# Designing a minibinder for a Bacteroidales DUF4248 protein

Target, a DUF4248 domain-containing protein from Bacteroidales: MTIAIKIRMKNTEEIPVKSYSLSELSQLYSPTLSLSAATKQLLRWMLRHPNLVSRLQETGWQKRQRRFSPKQISLLFDCIGPP

Starting minibinder, 63 residues: SEIEMILRNRRDRREAARRLRELAEAAKRDPSMRDQLLQNLKEQSGDPQVRFFYNLVEDELNQ

This is the structural model for those sequences.
């Protein structure tokens, strides 16, 4: 049996590219998980991508930061997809 | 709140995520189904929206 999945998405409103806290962003990606679980999942996805963390660090981002700039959010969305 | 409004406007995306998690759960016991699911998502991964779905499916398959 061949599986063919066509992703059909029509949004009337995009996710804004602006500053978000780590917890806000984690909740957007995984709204049904606890904040702790959602944050762990988001950090795992960021680390899994081959270039995202290095690109974020080039903008001045540090792993201990609790907030992302609009530029960092744009990089995040570009690399792992918007939530 | 702003977060709640954003999540509300993404209803179709949440339904797609639910369906993909269900397919990934079924695929845990079927390597051919697993490979087809991952390949199908990879073929569409030029769309950033699909990259998010790929991460969801991989997480489910690795649980």
């Amino acid at each position: 049996m061949t599986i063919a999945i066509k992703i059909r998405m029509k949004n009337t409103e995009e996710i804004p590219v602006k500053s978000y806290s780590l917890s806000e962003l984690s909740q957007l990606y995984s709204p049904t998980l606890s904040l702790s679980a959602a944050t762990k999942q988001l950090l795992r996805w960021m680390l899994r991508h081959p270039n995202l963390v290095s690109r974020l660090q080039e903008t001045g981002w540090q792993k201990r930061q609790r907030r992302f700039s609009p530029k960092q959010i744009s990089l995040l969305f570009d690399c792992i997809g918007p939530p | 709140s702003e977060i709640e409004m954003i999540l509300r406007n993404r209803r179709d995306r949440r339904e797609a995520a639910r369906r993909l998690r269900e397919l990934a759960e079924a695929a845990k016991r079927d390597p051919s189904m697993r490979d087809q699911l991952l390949q199908n998502l990879k073929e569409q991964s030029g769309d950033p929206q699909v990259r998010f779905f790929y991460n969801l499916v991989e997480d489910e398959l690795n649980q």

The site spanned the target's N-terminal strand (I3, I5, I7, M9), a helical face around W45, R44 and R48, and its C-terminal tail, ending at P83. The binder's second helix lay along that strand, its third covered W45, and its first reached the tail. Its own N-terminal strand rested near target L28. All structures and binding outcomes here came from computation, and none was measured.

## The target's helical face and tail

The first design changed R to K at position 13, E to Y at 58 and D to N at 59, and computed binding went down. Binder E58 had formed a salt bridge with target R48, and binder D59 with R44 and R48. Removing both negative charges beside this basic patch was a plausible cause, although the variant could not be placed reliably.

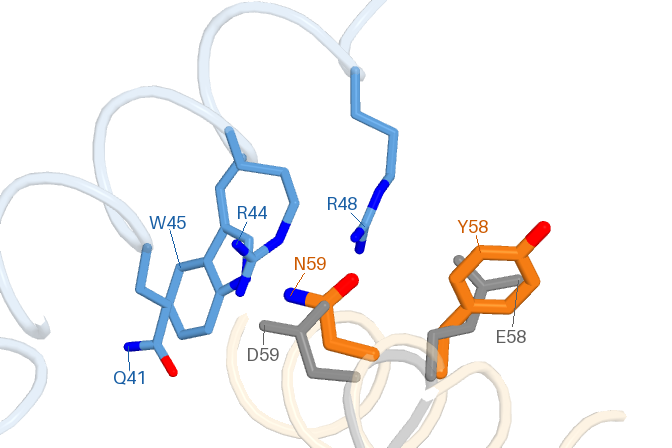
D to N at 59 and E to Y at 58, overlaid on the earlier pose near target R44, W45 and R48, with old side chains gray, new ones orange and target residues blue. Here and below, any dashes link polar atoms that lie close in one sampled model; only those that persist from model to model count as bonds in the text.

R to K at positions 11 and 13, with D to S at 30, gave a poorer predicted binder than the start. Of these binder residues, only R13 had made steady contact, with target M9, P82 and P83. No dependable pose emerged, leaving the cause unclear.

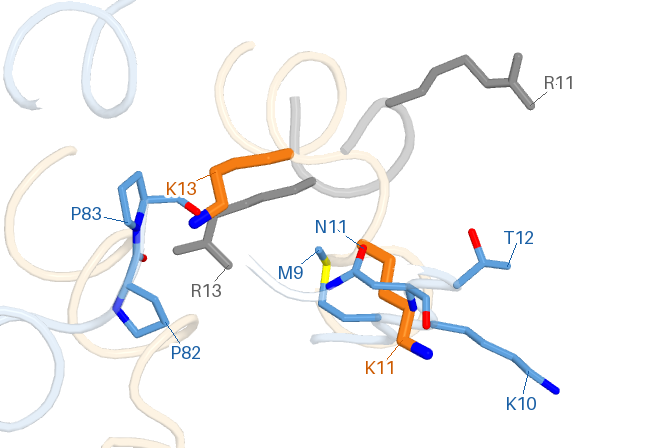
R to K at 11 and 13, overlaid on the earlier pose near target M9 through T12, P82 and P83.

With I to W at position 6, L to S at 20 and L to V at 23, the modelled interaction got weaker. Binder I6 had rested against target I15, P16 and L28, and both binder leucines against target I5. The new placement was uncertain, but tryptophan may have crowded one patch while the smaller residues uncovered the other.

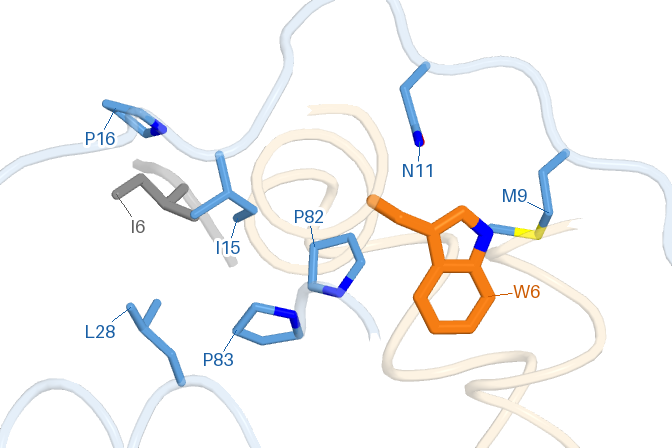
I to W at 6, overlaid on the earlier pose near target I15, P16 and L28.

Next came R to K at position 13 and N to Q at 40, and computed binding went up sharply. Binder K13 kept the arginine's contacts. Q40, in the binder's second helix, retained a hydrogen bond to the backbone of target I5 and added one to target I3. Glutamine's longer reach was a likely explanation, though neither mutation was tested alone. Despite losing contacts at binder L20 and E58, this became the best design so far, and both mutations were carried forward.

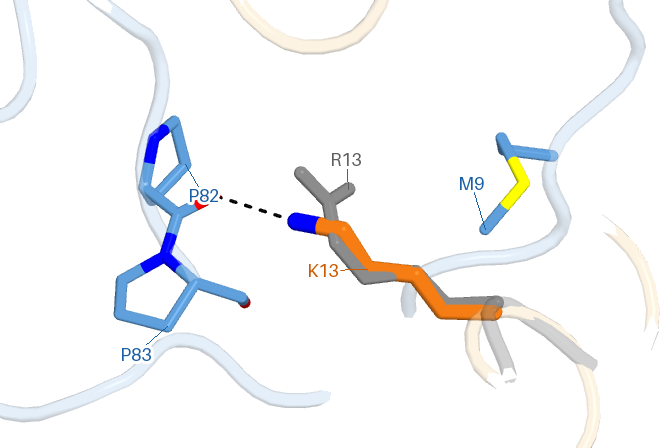
R to K at 13, beside target M9, P82 and P83.

## The binder's strand and second helix

M to I at position 5 and K to L at 42 were together expected to hurt. Neither position touched the target steadily, before or after. The pose shifted, however: binder E2 lost its salt bridge to target K18, and binder I3 left target Q27 and L28, suggesting an indirect effect.

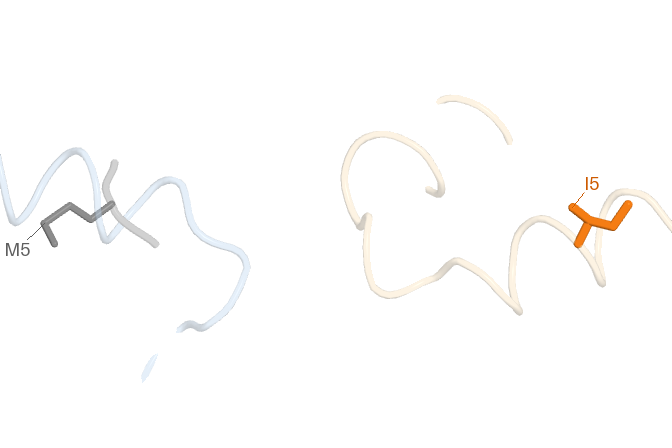
M to I at 5, with the old binder overlaid on the new pose and no target residue close enough to draw.

Computed binding also fell with I to Y at position 3, Q to L at 40 and N to F at 55. Binder F55 lay against target W45, H49 and I80, but binder Y3 lost the isoleucine's contacts around target L28. Leucine at 40 touched target I5 yet had no amide to hydrogen-bond with the backbone. Either loss could have outweighed the new packing.

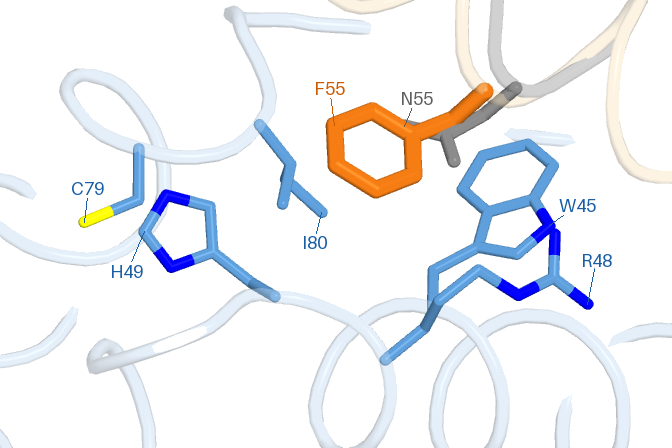
N to F at 55, beside target W45, H49 and I80.

Changing A to K at position 26 and Q back to N at 40 weakened the modelled interaction. Binder position 26 made no lasting contact in either form, while N40 touched target I5 without glutamine's hydrogen bonds. Since binder K13 was still present, this supported the idea that amide reach at 40 mattered.

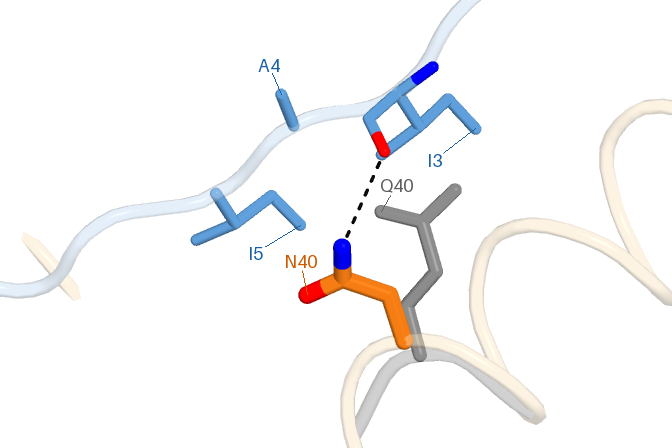
Q to N at 40, beside target I3, A4 and I5.

M to I at position 5, L to V at 7 and E to R at 60 produced a far better predicted binder. The binder's strand gave up contacts with target K18, Q27 and L28 and paired with the target's N-terminal strand. Binder S1, I3, I5 and V7 formed a ladder of backbone hydrogen bonds with target T2, A4, K6, R8 and K10, and V7 also nestled against target M9 and T12. Binder R60 made no steady contact.

Isoleucine and valine branch at the beta carbon and favor extended strands, which may have encouraged the pairing. Isoleucine at 5 had not produced it in the earlier combination, so it was probably insufficient alone. All three mutations were kept in the new best design so far.

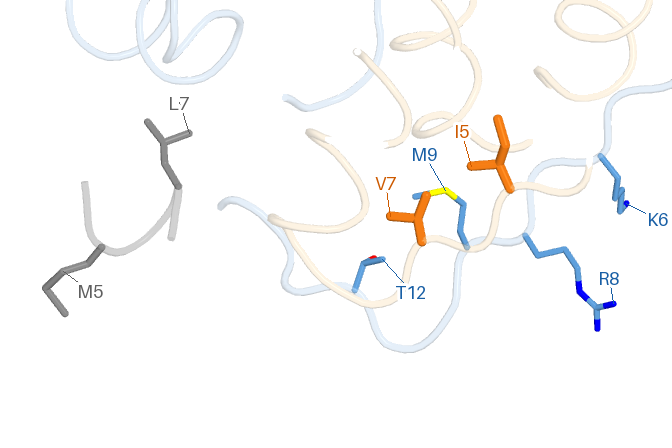
L to V at 7 and M to I at 5 near target K6, R8, M9 and T12, with the old binder overlaid on the new pose.

## The binder's third helix and its neighbors

S to Q at position 1, D to S at 30 and N to Y at 55 left computed binding about level. Binder Q1 kept the main-chain bonds to target T2 and A4, which need no particular side chain. Binder Y55 traded a hydrogen bond to target I80 for broader packing, while a few contacts elsewhere disappeared. These mutations were not kept.

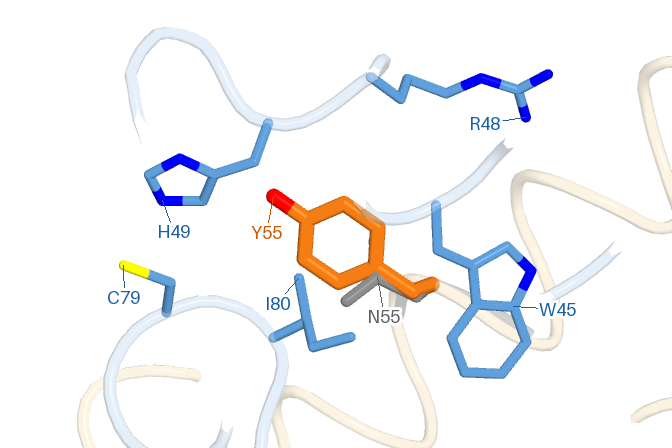
N to Y at 55, beside target W45, R48 and I80.

After S to I at position 1, V to H at 7 and F to G at 53, the modelled interaction got much weaker. Binder I1 stayed paired, but H7 lost valine's backbone bonds and only grazed target K10. Glycine at 53 removed the ring that had covered target I7 and M9, and may also have loosened the third helix.

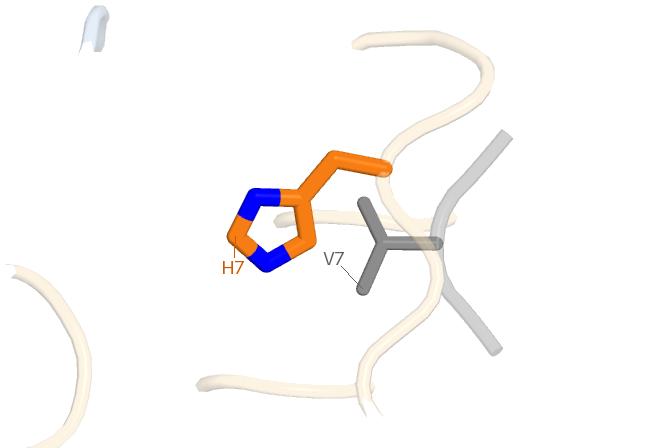
V to H at 7, with the old binder overlaid on the new pose and no target residue near enough to show.

I to A at position 6, L to M at 37 and F to L at 52 sent computed binding far down. Binder position 6 remained marginal, and M37 still met target I5. Binder L52 reached target Y29 and W45 but lost phenylalanine's contacts with G81 and P83 and its backbone bond to I80. The larger ring seemed better suited to bridging the target's helices and tail.

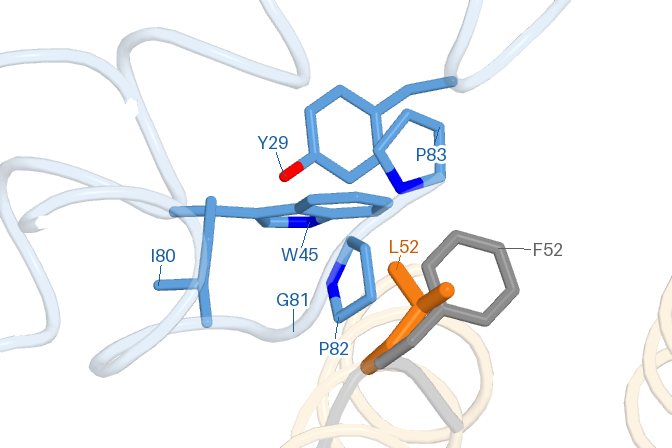
F to L at 52, among target Y29, W45 and I80 through P83.

## Along the target's N-terminal strand

The design with Q to D at position 36 and Q to L at 40 was a much poorer predicted binder. Between them, the glutamines had hydrogen-bonded to the backbone of target M1, I3 and I5. Binder D36 scarcely reached the strand, and L40 offered only nonpolar contact. Neither new side chain could donate a hydrogen bond, which probably explained the drop.

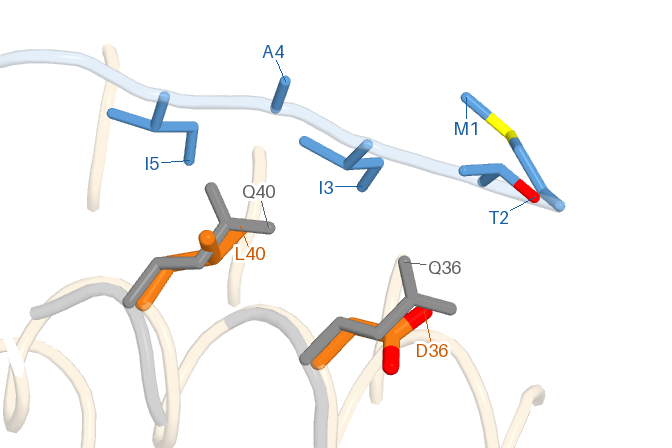
Q to L at 40 and Q to D at 36, along target M1 through I5.

I to W at position 5 with D to L at 47 was expected to hurt badly. Binder I5 had paired with target K6 and R8, whereas D47, in a binder loop, only brushed target M9. Tryptophan might have disturbed the pairing, or leucine the loop, but there was no trustworthy pose to tell.

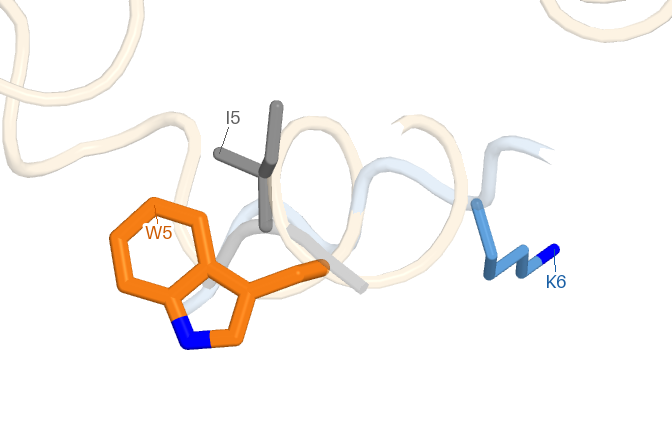
I to W at 5, overlaid on the earlier pose beside target K6.

## Where the target's strand, tail and helices meet

Computed binding dropped steeply with R to Q at position 8, K to M at 13 and L to V at 41. The binder adopted a different pose, in which M13 lacked lysine's hydrogen bonds to target P82 and P83, and binder V41 no longer reached target I7. Binder R8 had been peripheral. Losing a positive charge near the target's terminal carboxylate may have contributed.

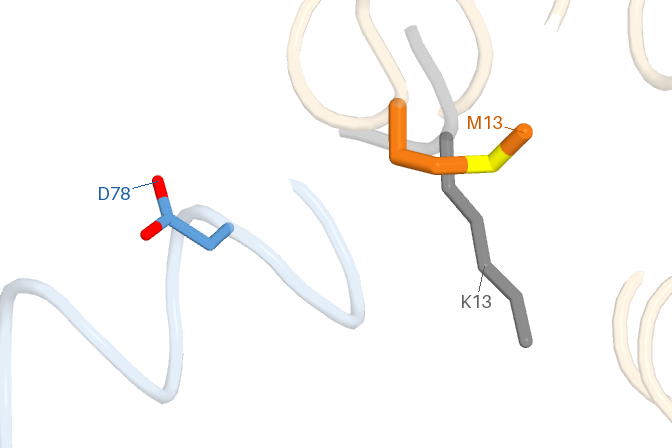
K to M at 13 near target D78, with the old binder overlaid on the new pose.

R to L at position 10, K to E at 13 and L to K at 37 made the modelled interaction far weaker, with no reliable placement. Binder R10 and K13 had both hydrogen-bonded to target P83, and binder L37 had covered target I5. Glutamate could have repelled the target's C terminus, while lysine brought charge to a hydrophobic contact.

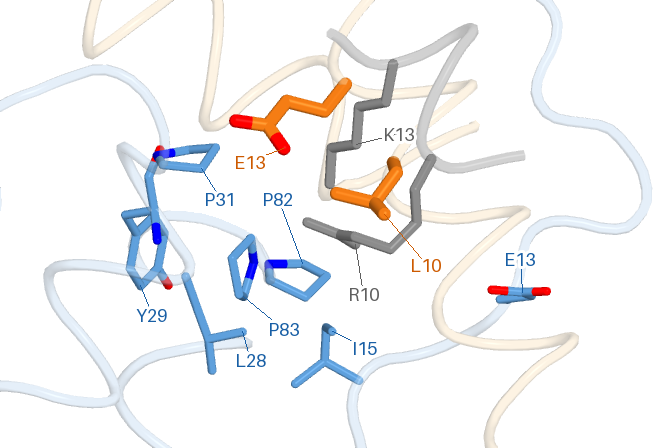
K to E at 13 and R to L at 10, overlaid on the earlier pose near target I15, P82 and P83.

Combining R to L at position 10 with F to W at 53 greatly lowered computed binding. In the altered pose, binder L10 had lost arginine's contacts with target I15 and P83, and binder W53 sat on target I80 instead of I7 and M9. Together with the glycine variant, this suggested that phenylalanine's size suited position 53, though neither substitution was isolated.

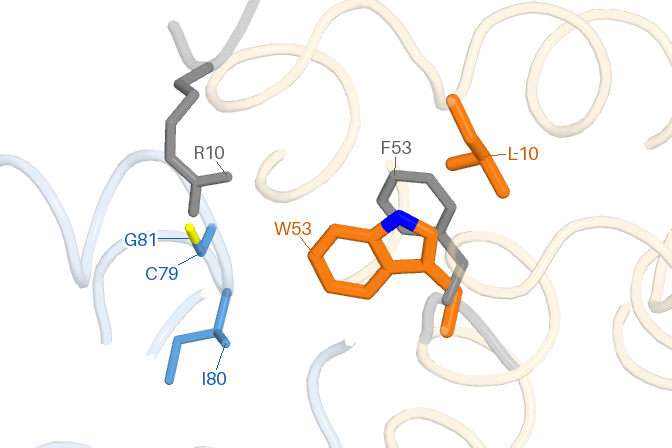
F to W at 53 and R to L at 10, with target C79, I80 and G81 and the old binder overlaid on the new pose.

I to D at position 5 and D to G at 59 yielded a far poorer predicted binder, whose position remained unresolved. Aspartate, a weak strand former, may have undermined pairing with target K6 and R8. Glycine removed the side chain that had bridged target R44 and R48 and leaned on W45.

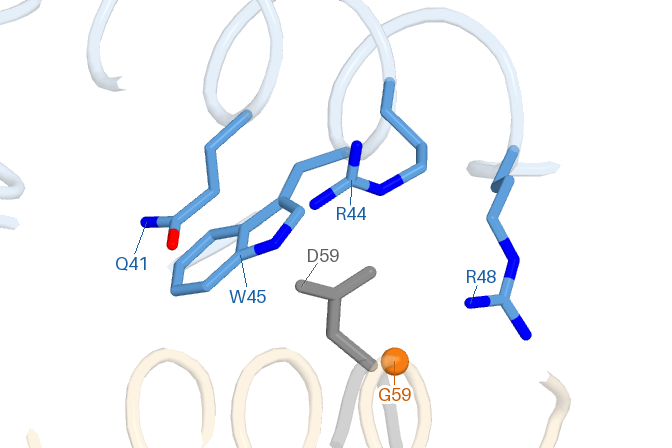
D to G at 59, overlaid on the earlier pose near target R44, W45 and R48.

With R to V at position 10 and R to M at 51, the modelled interaction weakened greatly. Binder R10 had engaged target I15 and P83, and binder R51 had formed a salt bridge with target D78. No convincing pose was found, but both mutations removed positive charges that probably complemented this acidic end of the target.

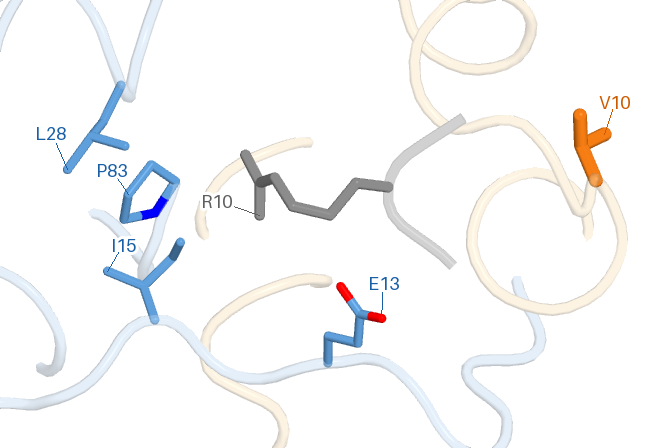
R to V at 10, overlaid on the earlier pose near target E13, I15 and P83.

D to W at position 30, Q to I at 40 and Q to L at 49 were expected to hurt severely. Binder D30 had only skimmed target M1, and binder Q49 had lain against target M9 and P82. Isoleucine at 40 could not reproduce glutamine's bonds to the target strand, a plausible cost, although the uncertain pose left the cause open.

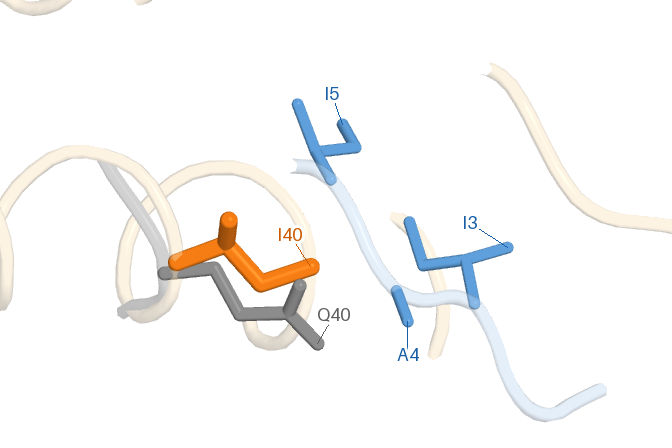
Q to I at 40, overlaid on the earlier pose beside target I3, A4 and I5.

## The whole interface

The best design overall was a far better predicted binder than the start. It carried M to I at position 5, L to V at 7, R to K at 13, N to Q at 40 and E to R at 60.

Final sequence: SEIEIIVRNRRDKREAARRLRELAEAAKRDPSMRDQLLQQLKEQSGDPQVRFFYNLVEDRLNQ

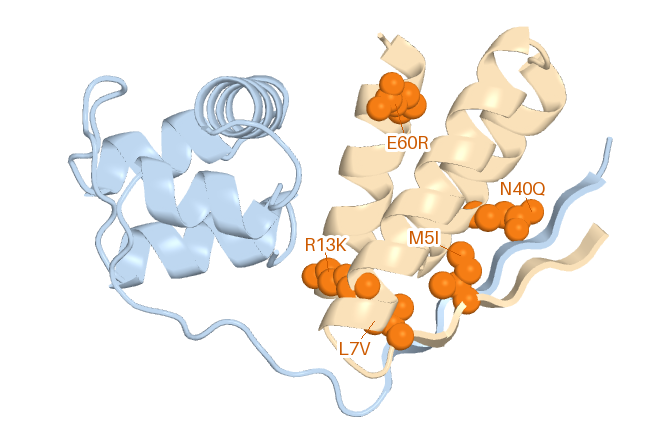
The final complex, with the target pale blue, the binder pale orange and side chains that differ from the start as orange spheres.

The predictions favored a binder that held the target's N-terminal strand in two ways. Binder positions 1, 3, 5 and 7 paired with it backbone to backbone, with beta-branched residues at 5 and 7, while glutamines at 36, 40 and 44 hydrogen-bonded to its main chain. Hydrophobic binder residues L37, L41, V50 and F53 covered target I5, I7 and M9.

Elsewhere, the models favored phenylalanine at binder position 52, between target Y29, W45 and the tail, with binder N55 and L56 also against W45. They preferred complementary charges around it: basic residues at 10 and 13 for the target's C terminus, arginine at 51 for target D78, and acids at 58 and 59 for the target's R44 and R48 patch.

The predictions argued against removing those charges, shortening or replacing the amides at binder positions 36 and 40, resizing the rings at 52 and 53, and putting bulky or polar residues at 5 and 7. Because every design combined mutations, each of these single-position preferences remained an inference.